Designing a minibinder for a bacterial SMI1/KNR4 protein

The target is a bacterial protein of the SMI1/KNR4 (SUKH-1) family, possibly a single domain of it.

Target sequence: MFNKCAIKLTIEDIQEVENLIHLNFPKDFIDHYLKYNGGVPPRTYFYMEEYETFVEISSFKSIKYKSDSEDPRIEDTYQNLSIEKNIIPKNMLPFAMDWGGNLFCMNVETEDIYIIYLDLGEVNESNGSIRFLINGFSNFLDNLEENGDE

Starting binder, 94 residues: MTSKEIVESVVRMLEKAKELAEKPKWGIPEEVKEGVREALENAKKVDVNLSLEEAKEKLRDIVEKLLEIINSLPPHEEFPFIKFPLYKALYKLR

Backbone model:
């Protein structure tokens, strides 16, 4: 159960944002956002086997309605970083962030989930700024863990 | 939250940063390793009898100085993992 979610969405709300940013969201992503618009998951850690350590979600970004945190919505982030600044690839949907403002993104065509680091220079695959996590939004949620170090 | 509790929390986060910075496989520059060790030692010395806001200010200065050291260096693929506990510490110190 996610907490601190923004106002609940209708399917029409999601369709409006899809049209605004010209992306088609996968069904499992839509189904999730119809239940929980942004917020903080009950388990926030994802284990990266290659690095033998975790990345942590600070929050999921909302659609249409802002959360209490005042963080930018998905569409605001996409417009700023993909369209205006050409920093993240056009097929990457930024749906969550870590404590440093780095982005968890979904490739809407393949449904692959990535973390994109904004502090390693130009965003590209050759410098490690785009890192694959798992295929599928639901699989990503299912693989979130509690922090065993605490 | 007490000043003792916030000092202990930030020390744990710096201990995590130290563990990560010292992973042999990552090849972290010595300046970062020395910076983390110094930040950790300085955080341990913060007087727990200070007011909460005074303790937070000292701890914030320590963590920000360490981030400045890391950010002054050429990007390194593993720096995000070392910076992660530092950002979490700054959130607690807000």

The site spans the target's Tyr45 to Glu56, with loop residues including Trp99, Tyr117 and Leu120. The binder meets it mainly through helix 4 and the preceding loop. All structures and binding outcomes here are model predictions, and experiments could disagree. Each candidate carries mutations of the template, the best binder so far, and is compared with it.

Do asparagine in place of Lys23 and tyrosine in place of Pro80 undermine the template's binding? Yes, it is predicted to weaken. Lys23 only grazes the target's Glu52, while Pro80 rests against its Tyr117 and Leu120. The candidate has no reliable pose, but a large ring may not fit the proline's space.

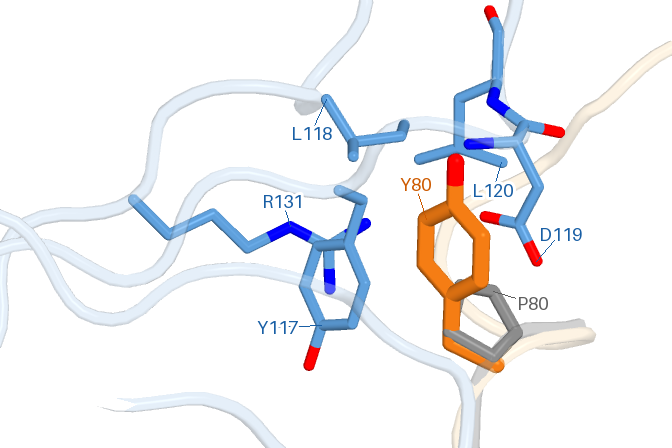
Tyrosine in place of Pro80, overlaid near the target's Tyr117 and Leu120, with the old side chain gray, the new orange and target residues blue. Only one of the repeated predictions is pictured each time, with dashes for its possible hydrogen bonds; the description keeps to bonds found in a majority of the models.

With phenylalanine in place of Trp26, glutamine in place of Glu78 and tyrosine in place of Phe81, is binding increased, decreased or unchanged? Decreased, in the prediction. The original residues cover the target's Met48, Tyr51 and Thr53. No dependable pose emerges, though burying a new hydroxyl at position 81 could be costly.

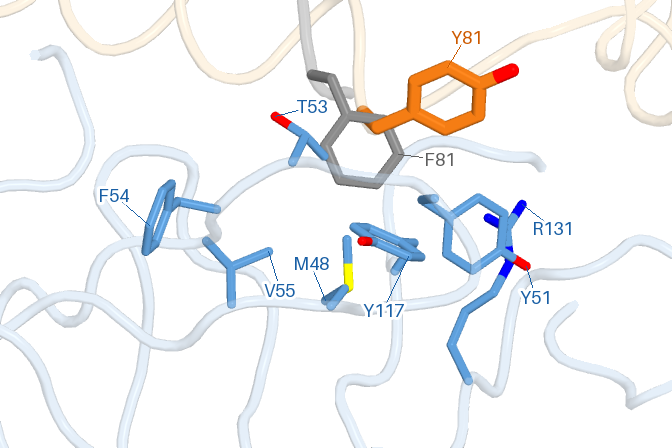
Tyrosine in place of Phe81, beside the target's Met48, Tyr51 and Thr53.

Should a candidate with asparagine in place of His76 and phenylalanine in place of Glu78 bind worse than the template? No, it is expected to bind far better, and becomes the template. Position 76 still just brushes the target's Leu120. Position 78 keeps its contact with the target's Tyr51, although the binder's Glu77 stops packing there. An aromatic ring plausibly suits that tyrosine better than a carboxylate, but neither mutation is tested alone.

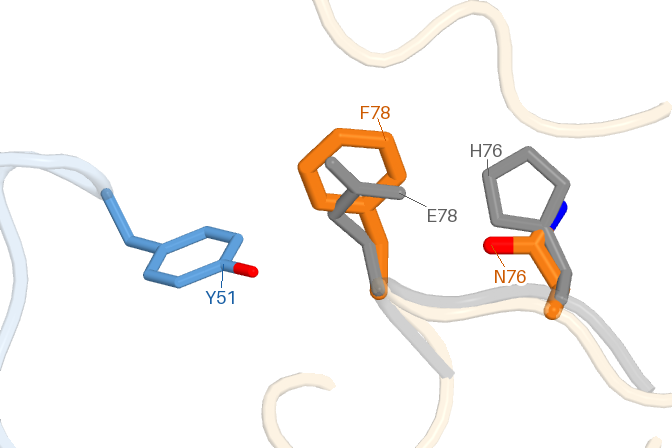
Phenylalanine in place of Glu78 and asparagine in place of His76, with the target's Tyr51.

What happens with alanine in place of Pro80 and methionine in place of both Phe81 and Phe84? Predicted binding stays about level, and the template is kept. Ala80 preserves the proline's contacts. Met81 holds the target's Met48 but loses Tyr51 and Thr53, while Met84 keeps its Trp99 and trades Glu56 for Asp98. The binder's Trp26 gains the target's Tyr51, and Tyr87 hydrogen-bonds to the target's Asp119, perhaps offsetting the losses.

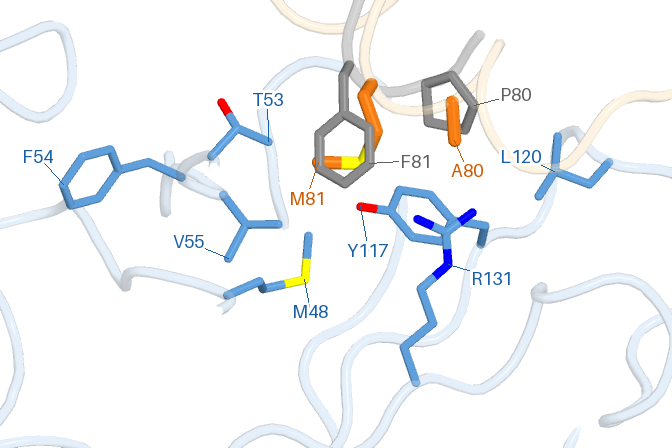
Methionine in place of Phe81 and alanine in place of Pro80, near the target's Met48, Tyr117 and Leu120.

With lysine in place of Pro75 and serine in place of Glu77, does binding drop? Yes, steeply, in the model. Lys75 loses the proline's contact with the target's Leu120. Glu77 hydrogen-bonds to the target's Tyr51 and makes a backbone hydrogen bond with its Arg131, whereas Ser77 merely skims its Thr53. The binder's Phe84 packing and Lys16 salt bridge also go, suggesting that this loop helps seat the whole binder.

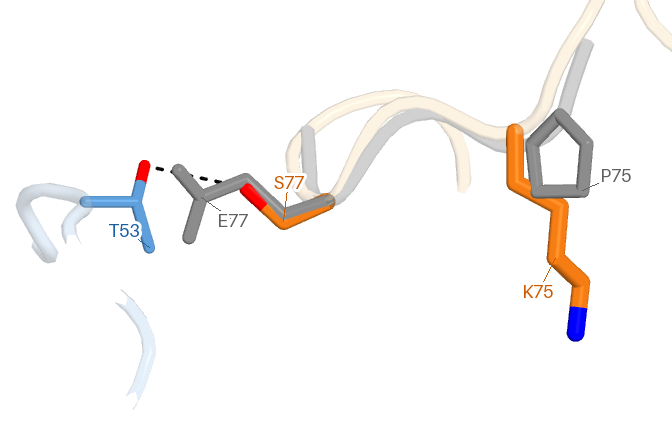
Serine in place of Glu77 and lysine in place of Pro75, overlaid near the target's Thr53.

Do asparagine in place of Lys25 and aspartate in place of Phe84 undermine the template? Yes, predicted binding is far weaker, with no trustworthy pose. Lys25 has no stable contact in this template, but Phe84 lies against the target's Glu56 and Trp99. Aspartate would remove that ring and probably repel the glutamate.

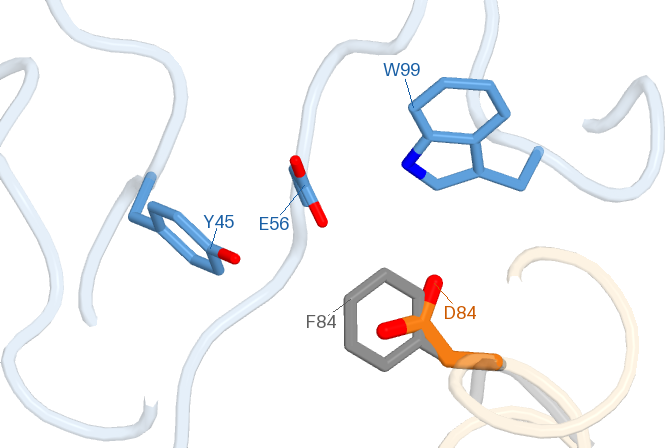
Aspartate in place of Phe84, overlaid near the target's Glu56 and Trp99.

How would you classify binding with arginine in place of Met13 and isoleucine in place of Pro80? Greatly decreased, by prediction, and the pose is uncertain. Met13 hardly reaches the target's Glu150. Branched isoleucine may crowd the target's Tyr117 and Leu120, which accept proline and alanine, or arginine may disturb the binder's helix 1.

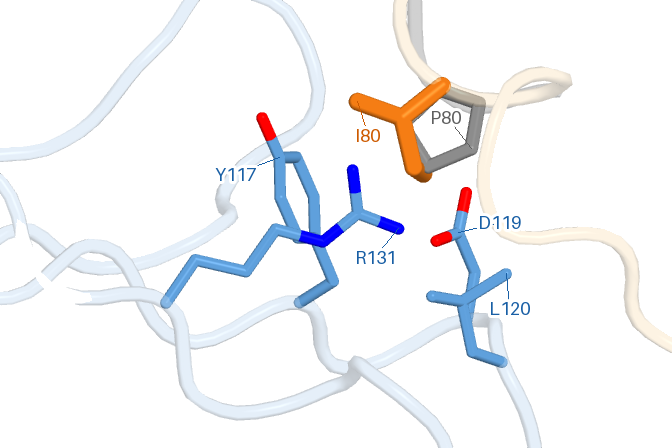
Isoleucine in place of Pro80, beside the target's Tyr117 and Leu120.

Should valine in place of Ala17, glutamate in place of Lys44 and leucine in place of Phe81 make a worse binder? No, a far better one is predicted, and it becomes the template. Positions 17 and 44 make no lasting target contact, before or after. Leu81 retains the target's Met48, Tyr51 and Thr53. The binder's Phe84 now also reaches the target's Phe54 and Val55, and Glu77 regains its packing against the target's Tyr51. The smaller leucine may let helix 4 settle closer, though the other mutations could contribute.

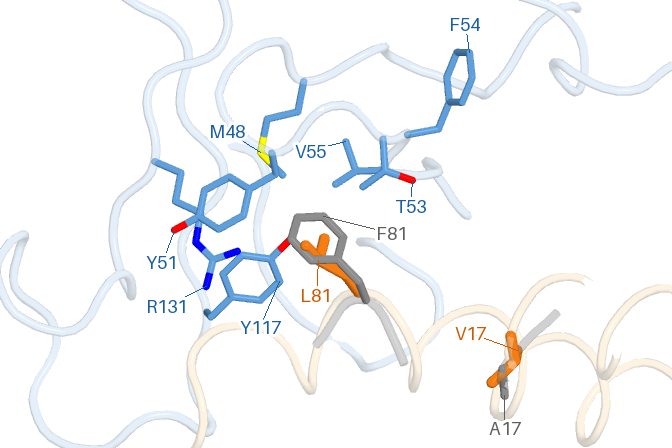
Leucine in place of Phe81 and valine in place of Ala17, with the target's Met48, Tyr51 and Thr53.

What happens with phenylalanine in place of Trp26 and threonine in place of Ile69? Modelled binding deteriorates. Trp26 leans on the target's Thr53, but the smaller ring only brushes Thr53 and Tyr51. The binder's Leu81 loses the target's Met48, while Lys23 gains a hydrogen bond to the target's Glu52 backbone. Position 69 stays off the interface, so any effect there is presumably indirect.

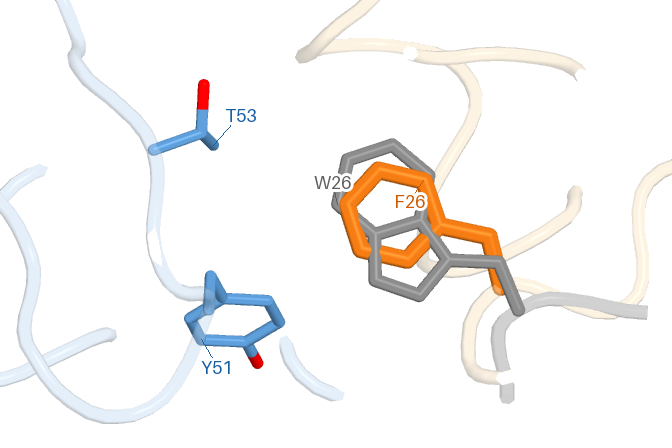
Phenylalanine in place of Trp26, near the target's Tyr51 and Thr53.

Does binding drop with arginine in place of Leu20, valine in place of Leu81 and glutamate in place of Lys88? Yes, sharply, and the prediction finds no convincing pose. Leu20 scarcely touches the target. Valine may be too short to fill the leucine's space, and Glu88 would replace a salt bridge to the target's Glu56 with likely repulsion.

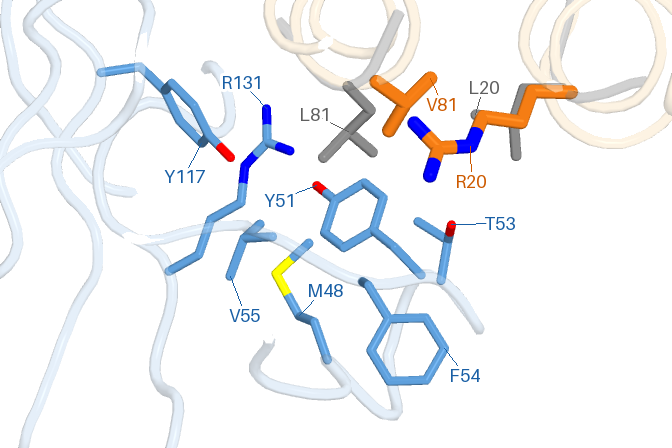
Valine in place of Leu81 and arginine in place of Leu20, overlaid near the target's Met48, Tyr51 and Thr53.

Do tryptophan in place of Glu77 and phenylalanine in place of Tyr87 undermine the template? Yes, computed binding is much weaker. Trp77 keeps both hydrogen bonds and adds packing against the target's Asn127, Gly128 and Arg131, while Phe87 still covers its Trp99 and Gly100. However, the binder's Leu81 loses the target's Thr53, and Phe84 loses the target's Trp99. Bulk in the loop may lever helix 4 out of position.

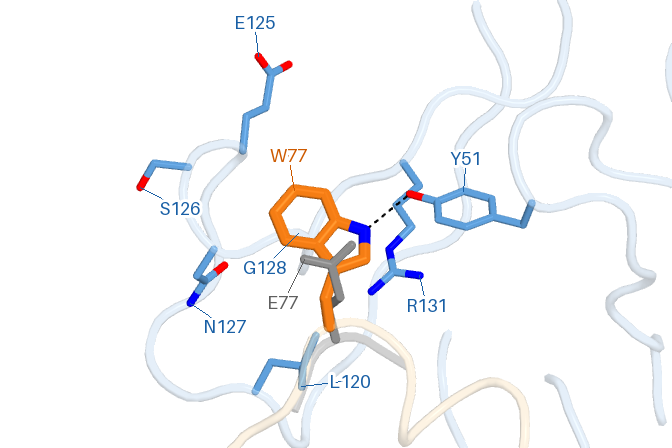
Tryptophan in place of Glu77, among the target's Tyr51, Asn127, Gly128 and Arg131.

Is binding increased, decreased or unchanged with tryptophan in place of Glu77 and leucine in place of both Phe78 and Tyr91? Strongly decreased, the model predicts, without a settled pose. Besides repeating the bulky loop mutation, this candidate removes rings that meet the target's Tyr51 and Trp99. Any of these could matter.

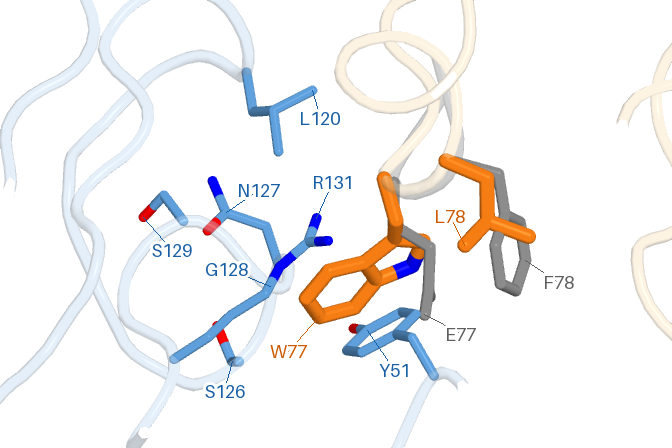
Tryptophan in place of Glu77 and leucine in place of Phe78, overlaid near the target's Tyr51 and Arg131.

Should tyrosine in place of Phe84, asparagine in place of Lys88 and arginine in place of Tyr91 make a worse binder? Yes, far worse, as predicted. Tyr84 gains a hydrogen bond to the target's Phe54 backbone but leaves its Trp99. Asn88 hydrogen-bonds to the target's Glu56, giving up the salt bridge and the bond to its Tyr45. Arg91 still meets the target's Trp99. The new hydrogen bonds apparently cannot repay the losses.

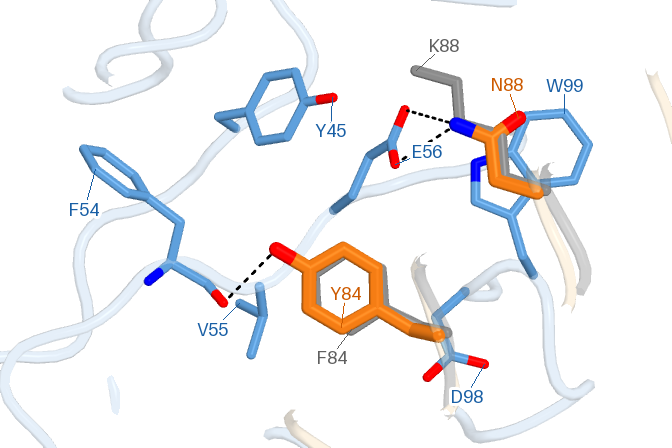
Tyrosine in place of Phe84 and asparagine in place of Lys88, near the target's Phe54, Glu56 and Trp99.

What happens with histidine in place of Pro75 and valine in place of Lys88? Predicted binding deteriorates greatly, and no clear pose forms. Histidine may loosen the loop beside the target's Leu120, and valine cannot supply the lysine's polar links to the target's Tyr45 and Glu56.

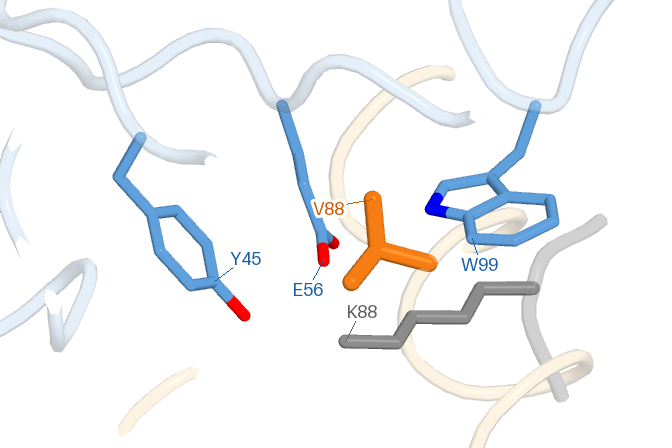
Valine in place of Lys88, near the target's Tyr45, Glu56 and Trp99.

With valine in place of Leu20 and glutamate in place of Tyr87, does binding drop? Yes, a large fall is predicted, with the pose unresolved. Leu20 is marginal to the interface, whereas Tyr87 covers the target's Trp99 and Gly100. A carboxylate is probably a poor substitute on that flat surface.

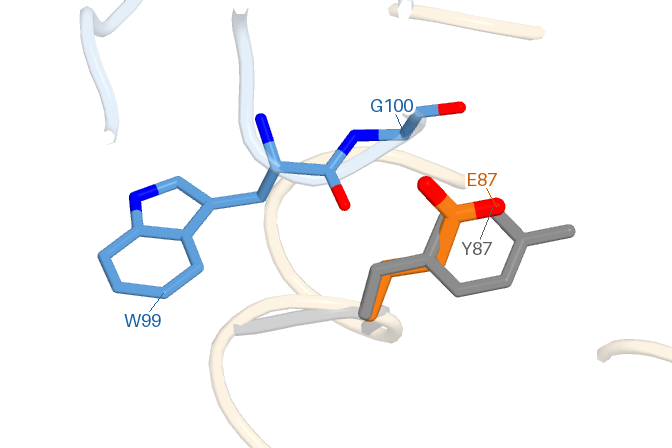
Glutamate in place of Tyr87, overlaid near the target's Trp99 and Gly100.

Do glutamate in place of Phe84, leucine in place of Tyr87 and phenylalanine in place of Lys88 undermine the template? Yes, severely, in the prediction. Glu84 hydrogen-bonds to the target's Glu56 backbone but loses the ring's contacts and sits near the like charge of the target's Asp98. Leu87 and Phe88 pack only against the target's Trp99, so the salt bridge is gone too.

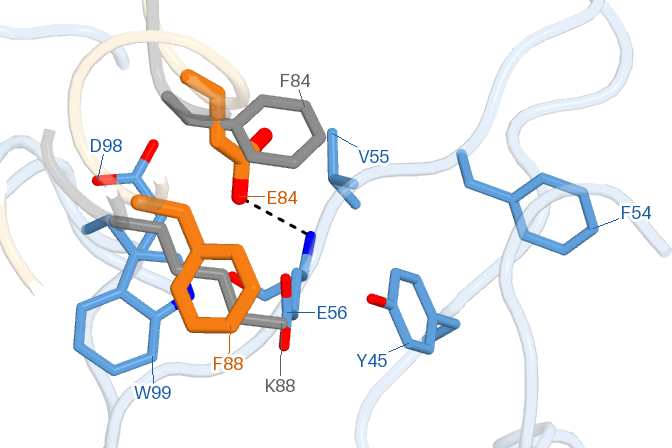
Glutamate in place of Phe84 and phenylalanine in place of Lys88, near the target's Glu56, Asp98 and Trp99.

How would you classify binding with aspartate in place of Glu77 and lysine in place of Tyr87? Decreased, by prediction, and the binder adopts a different pose. Asp77 leaves the target's Tyr51 and Arg131 for a salt bridge with its Lys61 and hydrogen bonds with its Thr77 and Asn80. Lys87 has no stable contact. Both original residues may help hold the earlier pose.

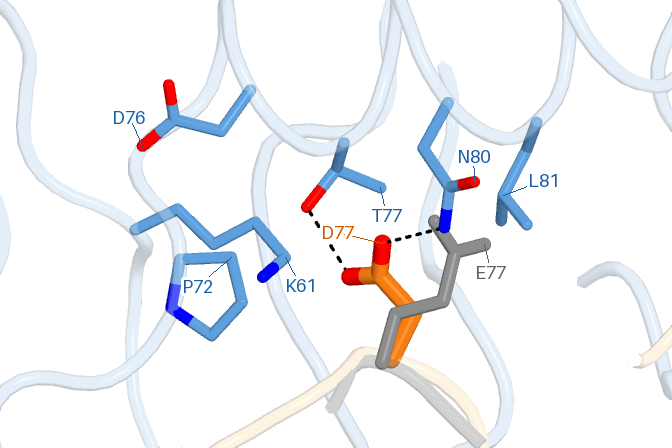
Aspartate in place of Glu77, overlaid near the target's Lys61, Thr77 and Asn80.

The best design overall carries Val17, Glu44, Asn76, Phe78 and Leu81. Its interface is confidently modelled, and it is predicted to bind far better than the starting binder.

Final sequence: MTSKEIVESVVRMLEKVKELAEKPKWGIPEEVKEGVREALENAEKVDVNLSLEEAKEKLRDIVEKLLEIINSLPPNEFFPLIKFPLYKALYKLR

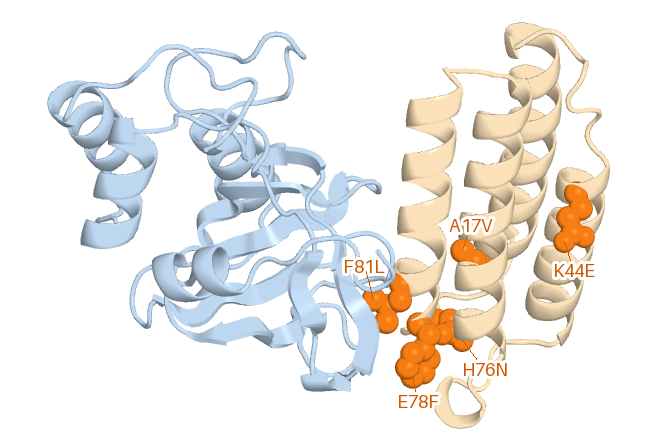
The final complex, with the target pale blue, the binder pale orange and side chains that differ from the start as orange spheres.

The predictions favor a fitted nonpolar face on the binder's helix 4: phenylalanine at 78 against the target's Tyr51, leucine at 81 by its Met48 and Thr53, and a small residue at 80 by its Tyr117 and Leu120. Aromatic rings at binder positions 84, 87 and 91 surround the target's Trp99, though methionine at 84 appears tolerable. The binder's Lys83 and Lys88 pair with the target's Asp119 and Glu56, and the loop residues Trp26, Pro75 and Glu77 are worth keeping.

The predictions disfavor acidic residues at binder positions 84, 87 and 88, extra bulk at 77 or 80, and loss of Lys88. Because every mutation comes with others, these preferences remain inferences.